Engineer: The target is a bacterial protein containing a pyridoxamine 5'-phosphate oxidase N-terminal domain, and the binder is a nanobody. Where do they meet?

Target sequence: MTAKLKKEIFAYFKQTQPVYLATNDGNEPRVRPVTLIWFEEKFWIATGSSDAKVKQLFSNDNIEFCLPIKDDKNMGYIRGAGIAEIMEDLVTRTKIADNIEFIKHFWQDPSDPDFVLLHIDLQEIEYLPIGQMLATRMKI

Starting nanobody: DVQLVESGGGLVQPGGSLRLSCAASESISGIIALAWYRQGPGEQRELVAVIFSSGTTNYADSVKGRFTISRDNAKNMVYLLMSNLRPEDTAVYYCNRALKGPWGQGTQVTVSS

Predicted starting complex, target first:
């Protein structure tokens, strides 16, 4: 992936934004909206320990998110594929919770045992630029 | 980093019970989730049970109602209590923190038919 293309793609990521996250439930695909966190050049997802997607990750930690992108007339997308990992480091959990406002509405204490912080080890990106017909898939 | 060592396996008759133990080299109190997996002859490794630091548990459908996962943070131990064992439960059982390697040697459970 060229430096110019990487800069173009990564300009679409905000600190928080809704994306669609795909997980595996045996042979069944599952998808739901989540808040994707882009913070300190890493991707994170905050979720609860009882959530169905967390259960699914213990059987298969491969994930893909889809970020729709658009202008006034046309659409595209960015799909990120990789591995979800549980972040257990309290310093990191505290830093994320202190900087990402919605987290403290659900888990007031970053040491809350119900607070699951996922790091996304991004391995591939598929990019369909706005208004284009063909996507490019690249390894990270 | 954290080493996990499995023990407690053995030969048991159908309908019998065993308790597997997983000893950690470091404190498990900060580990969000710990799990038991198993691998039968010629099979892929599969999730059996997971326990979160919150106390939340999840089980594979094949073991629900028969197996109980627990953790004892004070002793740095994770347990799998297996009841009403069946020949299809025959496998090497592994303790791990998610699907992440490295895997230990495991402990063999054999349920005689």
């Amino acid at each position: 992936m060229t430096a110019k293309l990487k800069k173009e793609i990564f300009a679409y990521f905000k600190q928080t934004q809704p994306v669609y996250l795909a997980t595996n439930d045996g042979n069944e695909p599952r998808v739901r909206p989540v808040t994707l966190i882009w913070f300190e050049e890493k991707f994170w997802i905050a979720t609860g320990s009882s959530d169905a997607k967390v259960k699914q990750l213990f059987s298969n930690d491969n994930i893909e998110f889809c970020l729709p992108i658009k202008d006034d007339k046309n659409m595209g997308y960015i799909r990120g594929a990789g591995i979800a990992e549980i972040m257990e480091d309290l310093v990191t959990r505290t830093k994320i919770a202190d900087n990402i406002e919605f987290i403290k509405h659900f888990w007031q204490d970053p040491s809350d045992p119900d607070f699951v912080l996922l790091h996304i080890d991004l391995q591939e990106i598929e990019y369909l630029p706005i208004g284009q017909m063909l996507a490019t898939r690249m390894k990270i | 980093d954290v080493q996990l060592v499995e023990s407690g396996g053995g030969l048991v008759q159908p309908g019998g019970s065993l308790r597997l133990s997983c000893a950690a080299s470091e404190s498990i109190s900060g580990i969000i989730a710990l799990a038991w997996y198993r691998q039968g002859p010629g099979e892929q490794r599969e999730l059996v049970a997971v326990i979160f630091s919150s106390g939340t548990t999840n089980y594979a459908d094949s073991v629900k109602g028969r197996f109980t996962i627990s953790r004892d943070n004070a002793k740095n131990m994770v347990y799998l209590l297996m009841s009403n064992l069946r020949p299809e439960d025959t496998a090497v059982y592994y303790c791990n923190r998610a699907l992440k390697g490295p895997w230990g040697q495991g402990t063999q459970v054999t349920v005689s038919s």

Analyst: The site spans a target helix bearing Lys55 and Phe58, strand residues such as Ile86, and loops around Ser49, Asp61, Glu88 and Pro113. At the start, several binder side chains gather around target Phe58, and binder Arg97 forms a salt bridge with target Glu88. Numbering runs sequentially along each chain, without an antibody scheme. All structures and binding effects here are computed rather than measured.

Engineer: Is I32S, in CDR1, bad news for binding?

Analyst: Yes, it is predicted to be bad news. Binder Ile32 rests against target Ile86 and Glu88, and its backbone hydrogen-bonds to Glu88. The serine mutant has no reliable modelled placement, so I can only infer that such a small side chain leaves this spot underfilled. Ile32 stays.

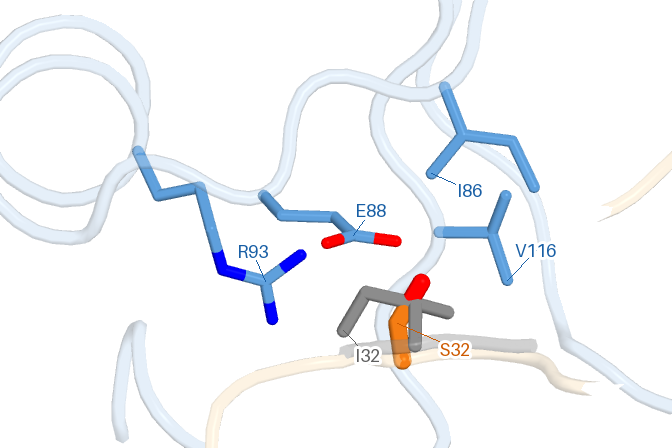
I32S near target Ile86, Glu88, Arg93 and Val116, with the old side chain gray, the new one orange and target residues blue. Only one of the repeated predictions is pictured each time, with dashes for its possible hydrogen bonds; the text goes by what most predictions agree on, which may be fewer bonds.

Engineer: Is K100R, in CDR3, worth synthesizing if I want tighter binding?

Analyst: Yes, likely worth it, as the predicted gain is large. Binder Lys100 has no stable contact, whereas arginine lies against target Asp61 and Ile83 and forms a salt bridge with that aspartate. Its broad, flat guanidinium group probably suits both jobs. Although binder Leu99 loses touch with target Phe58, this becomes the best design so far.

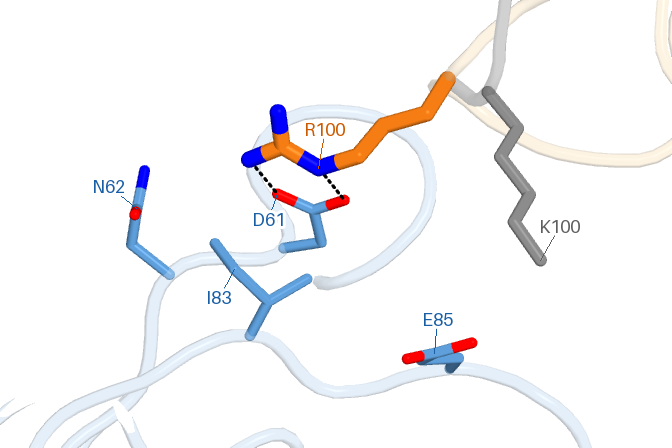
K100R beside target Asp61, Asn62, Ile83 and Glu85.

Engineer: On that design, is binding gained or reduced with R100N?

Analyst: Reduced, and sharply, in the prediction. The mutant cannot be placed on the target with confidence. Asparagine is short and neutral, so it presumably replaces neither the charge pairing with target Asp61 nor the reach to Ile83. Arg100 is kept.

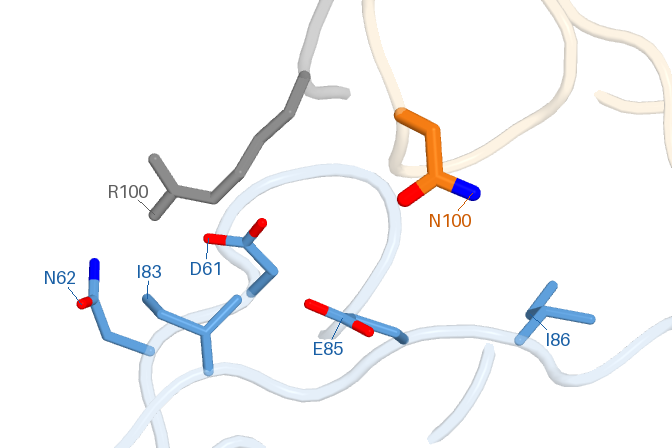
R100N with target Asp61, Asn62, Ile83, Glu85 and Ile86.

Engineer: Can T56V, in CDR2, be regarded as beneficial for engaging the target?

Analyst: Yes, it is predicted to be beneficial. Binder Thr56 touches only target Ser50, while valine touches Ser49 too. Swapping a hydroxyl for a methyl keeps the branched shape and may give a snugger fit against this loop. Val56 joins the best design so far.

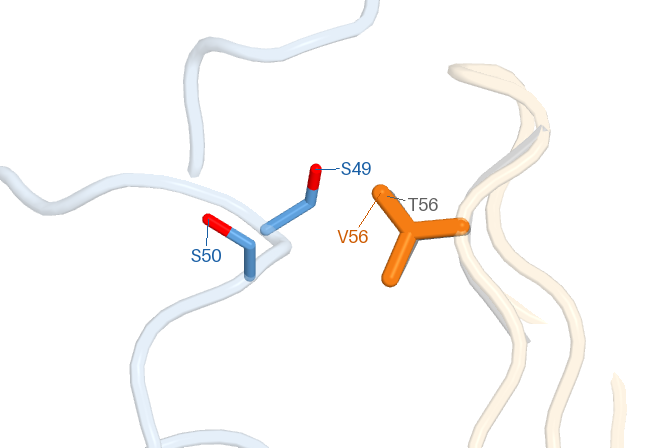
T56V next to target Ser49 and Ser50.

Engineer: Does S53F, also in CDR2, spell bad news for binding?

Analyst: Yes, very bad news, by the prediction. Binder Ser53 only grazes target Pro113, and phenylalanine settles against it. Aromatic rings often pair well with proline, so the contacts don't explain the drop. Ser53 remains.

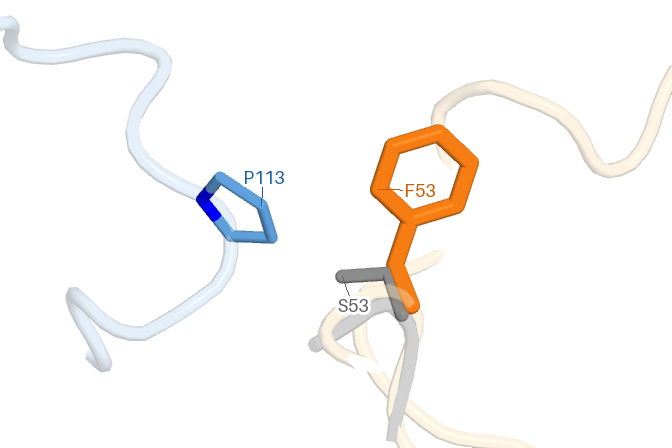
S53F alongside target Pro113.

Engineer: Would S54N, one position along, be worth making for tighter binding?

Analyst: No, it is expected to bind worse. Binder Ser54 hydrogen-bonds to target Ser49 and touches Pro113 and Asp114; asparagine keeps only Pro113. Binder Ile32 also loses target Ile86, and binder Val56 loses target Ser50, suggesting that the larger side chain nudges its neighbours out of place. The mutation is dropped.

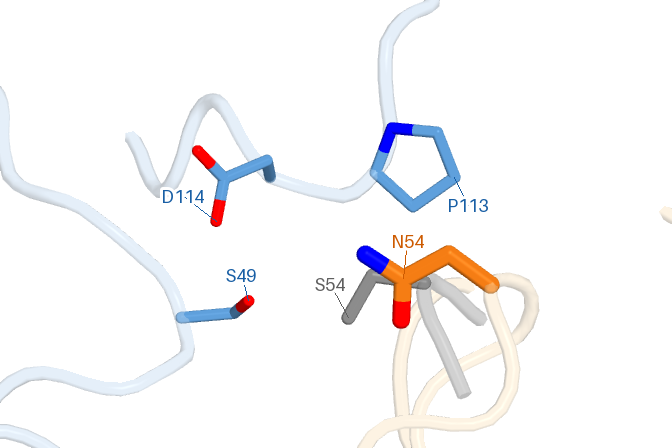
S54N among target Ser49, Pro113 and Asp114.

Engineer: Is binding gained or reduced with R97W, in CDR3?

Analyst: Predicted binding is greatly reduced. Binder Arg97 pairs with target Glu88, and the tryptophan mutant yields no trustworthy arrangement of the complex. A bulky, neutral ring cannot make that salt bridge, which is a likely cause. Arg97 stays.

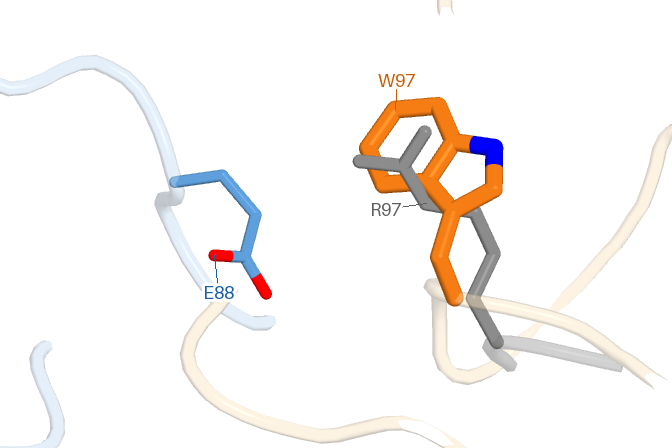
R97W near target Glu88.

Engineer: Can I32L be counted as beneficial?

Analyst: No, it is modelled as strongly detrimental. Leucine retains the backbone hydrogen bond and packing with target Glu88, but trades Ile86 for Pro113 and Val116, while binder Ser54 loses target Asp114. Moving the side chain's branch may shift how the loops sit, though the contacts hardly explain so large a loss. Ile32 is retained.

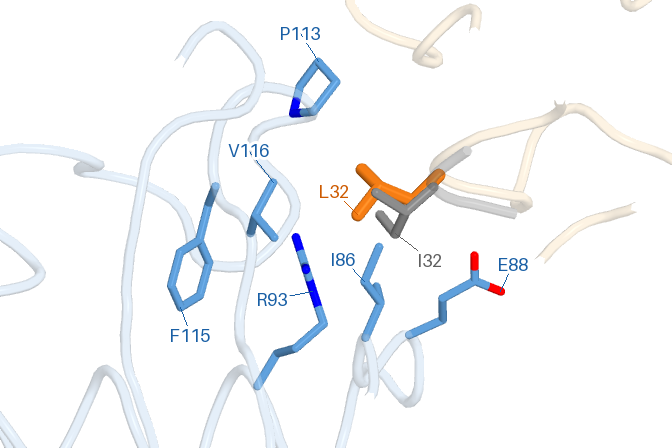
I32L amid target Ile86, Glu88, Pro113 and Val116.

Engineer: Is L99I, in CDR3, bad news for the nanobody's binding?

Analyst: No, the prediction is good news. In the best design so far, binder Leu99 lies against target Asn60 and Asp61. Isoleucine keeps Asp61 and exchanges Asn60 for Phe58 and Ser59. Branching closer to the backbone seems to bring its nonpolar surface against the end of the target helix. Ile99 is carried forward.

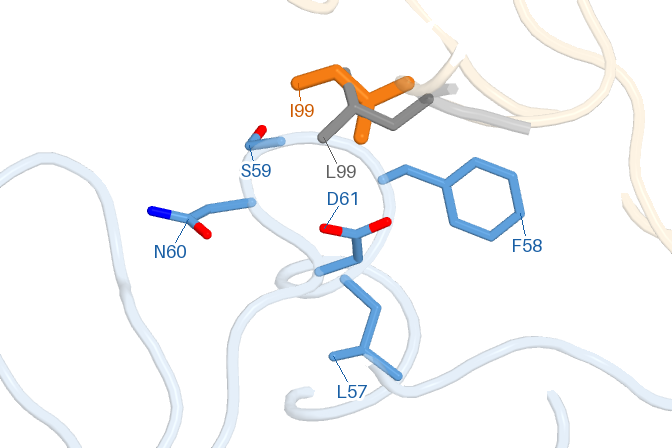
L99I beside target Phe58, Ser59, Asn60 and Asp61.

Engineer: Is the S53R mutant worth synthesizing for a tighter grip?

Analyst: Probably not; predicted binding looks about unchanged. Where serine skims target Pro113, arginine leans on it and hydrogen-bonds to the backbone of target Ser111. It also brings its positive charge near target Arg93, and that repulsion may cancel the gains. Ser53 stays.

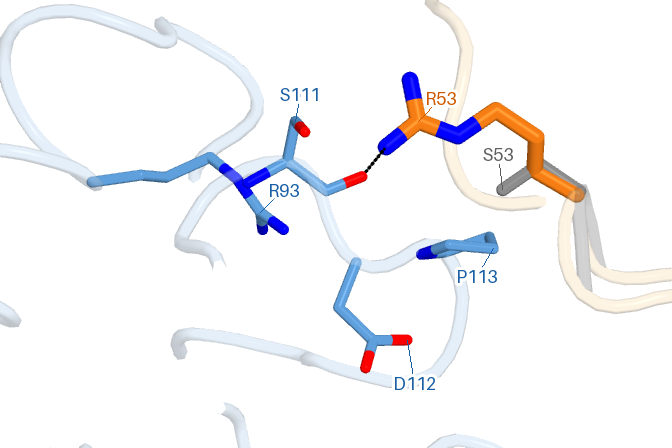
S53R with target Arg93, Ser111, Asp112 and Pro113.

Engineer: With I32Q, is binding gained or reduced?

Analyst: Gained, according to the prediction. Glutamine preserves isoleucine's contacts with target Ile86 and Glu88, including the backbone hydrogen bond. It adds contact with Val116 and hydrogen bonds to the target backbone at Pro113 and Phe115. It apparently combines enough length to pack, which serine lacks, with a polar tip, which leucine lacks. Gln32 enters the best design so far.

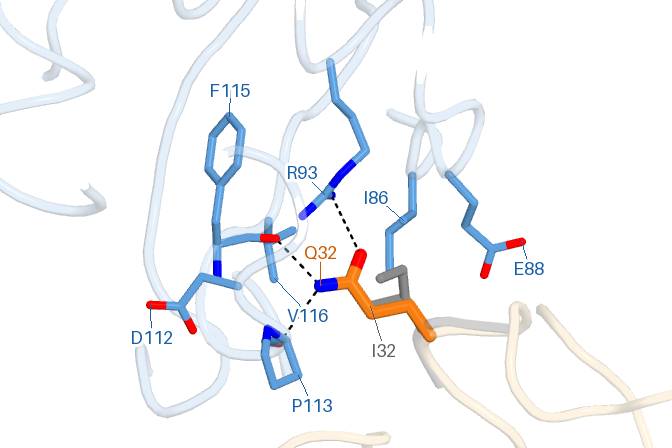
I32Q amid target Ile86, Glu88, Pro113, Phe115 and Val116.

Engineer: Can the reversion R100K be regarded as beneficial now?

Analyst: No, it is computed to be detrimental. In this background lysine does reach target Asp61 and Ile83 and forms the salt bridge, just as arginine does, so the contacts alone don't account for the difference. Arginine may offer the carboxylate better hydrogen-bonding geometry. Arg100 remains.

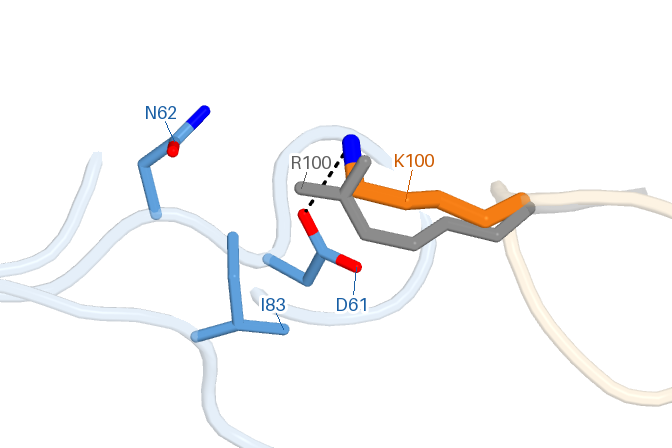
R100K next to target Asp61, Asn62 and Ile83.

Engineer: Is R97H bad news for binding?

Analyst: Yes, predicted binding falls steeply. The salt bridge to target Glu88 gives way to a glancing contact, and a new contact between binder Ala35 and target Phe58 doesn't make up for it. Histidine is shorter and mostly neutral, so, as with tryptophan, the missing long, charged side chain is the likely problem. Arg97 is kept.

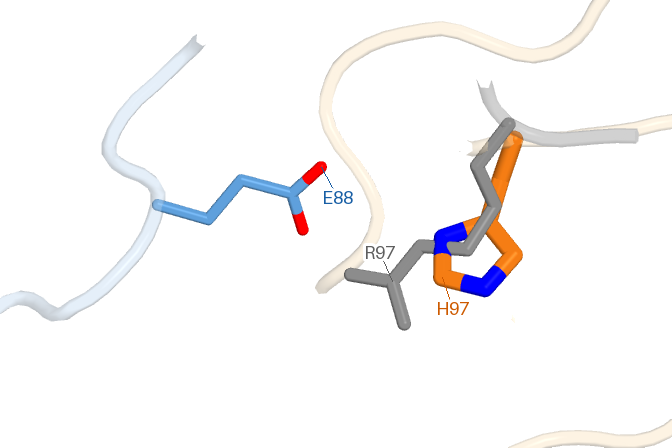
R97H near target Glu88.

Engineer: Is a mutant combining S54G and N58H in CDR2 with A98G in CDR3 worth synthesizing?

Analyst: Yes, likely worth it, since it is predicted to bind better. Binder Asn58 touches only target Lys55; histidine keeps that, adds target Ser50 and hydrogen-bonds to the backbone of target Ser49. Binder Gly54 gives up serine's hydrogen bond to Ser49 and its contact with Asp114, and just brushes Pro113. Binder Gly98, like the alanine before it, scarcely meets target Phe58.

Elsewhere, binder Leu47 gains target Ser59, binder Phe52 gains target Val116, and the binder's own Asp61 forms a salt bridge with target Lys55. The glycines may let the nanobody settle differently, but no single mutation can be credited. All three are carried forward.

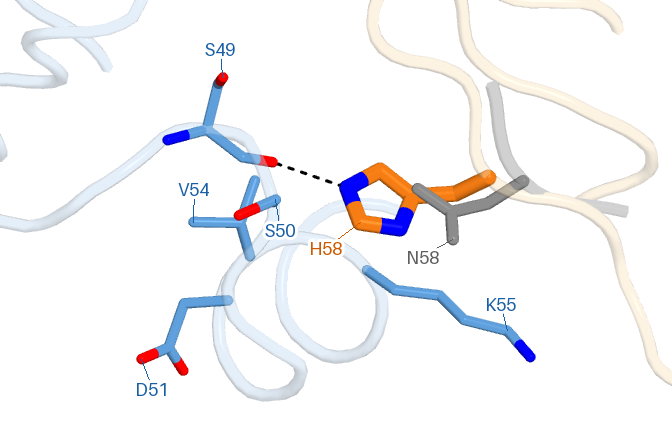
N58H with target Ser49, Ser50, Asp51, Val54 and Lys55.

Engineer: Is binding gained or reduced when A35F, in CDR1, comes with R97V and R100N?

Analyst: Reduced, by a wide predicted margin. Beforehand, binder Ala35 sits at the edge of target Phe58, while the two arginines pair with target Glu88 and Asp61. The mutant has no dependable modelled position. Removing both salt bridges is a plausible cause, and R100N already fares badly alone, but the effects of A35F and R97V can't be separated. None is kept.

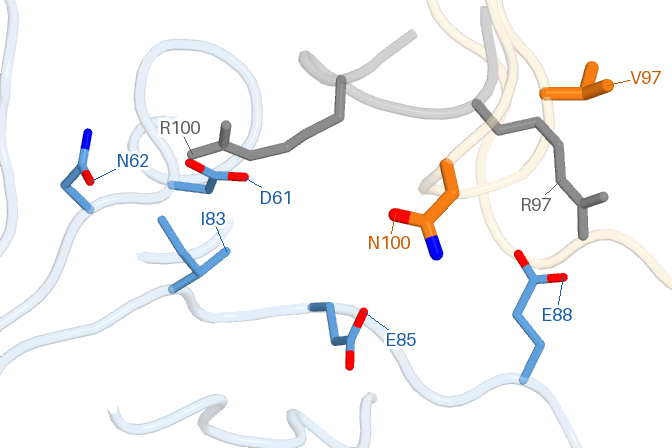
R100N and R97V laid onto the earlier design's pose, near target Asp61, Ile83 and Glu88.

Engineer: Which design is best overall?

Analyst: The one carrying I32Q, S54G, T56V, N58H, A98G, L99I and K100R. It is predicted to bind far better than the start, and its interface is modelled with confidence.

Its sequence is: DVQLVESGGGLVQPGGSLRLSCAASESISGIQALAWYRQGPGEQRELVAVIFSGGVTHYADSVKGRFTISRDNAKNMVYLLMSNLRPEDTAVYYCNRGIRGPWGQGTQVTVSS

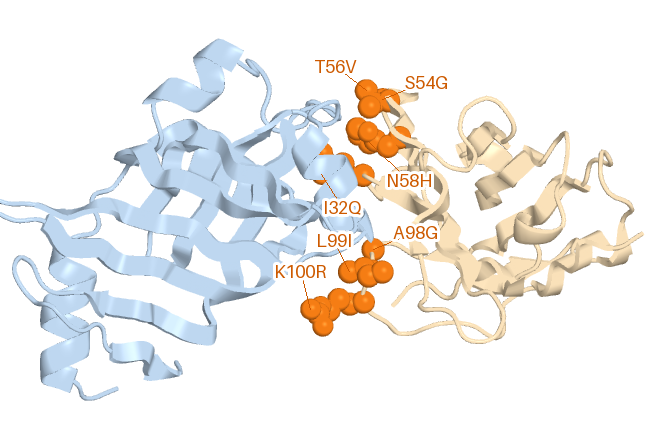
The whole final complex, with the target pale blue, the binder pale orange and side chains that differ from the start as orange spheres.

Engineer: What does this target want from a binder?

Analyst: The predictions favor two CDR3 arginines, Arg97 for target Glu88 and Arg100 for target Asp61 and Ile83. Target Phe58 sits among binder Ala33, Tyr37, Leu47, Val50 and Phe52, a largely nonpolar cradle that no mutant here varies. At binder position 32 they favor glutamine, which in the final complex hydrogen-bonds to target Arg93 as well as the backbone of Pro113 and Phe115.

They also favor beta-branched nonpolar side chains, with Val56 against target Ser49 and Ser50, and Ile99 against target Ser59 and Asp61. Binder His58, Gly54 and Gly98 are supported only as a set. The predictions argue against replacing either arginine, even with lysine at 100, and against serine or leucine at binder position 32, phenylalanine at 53 and asparagine at 54.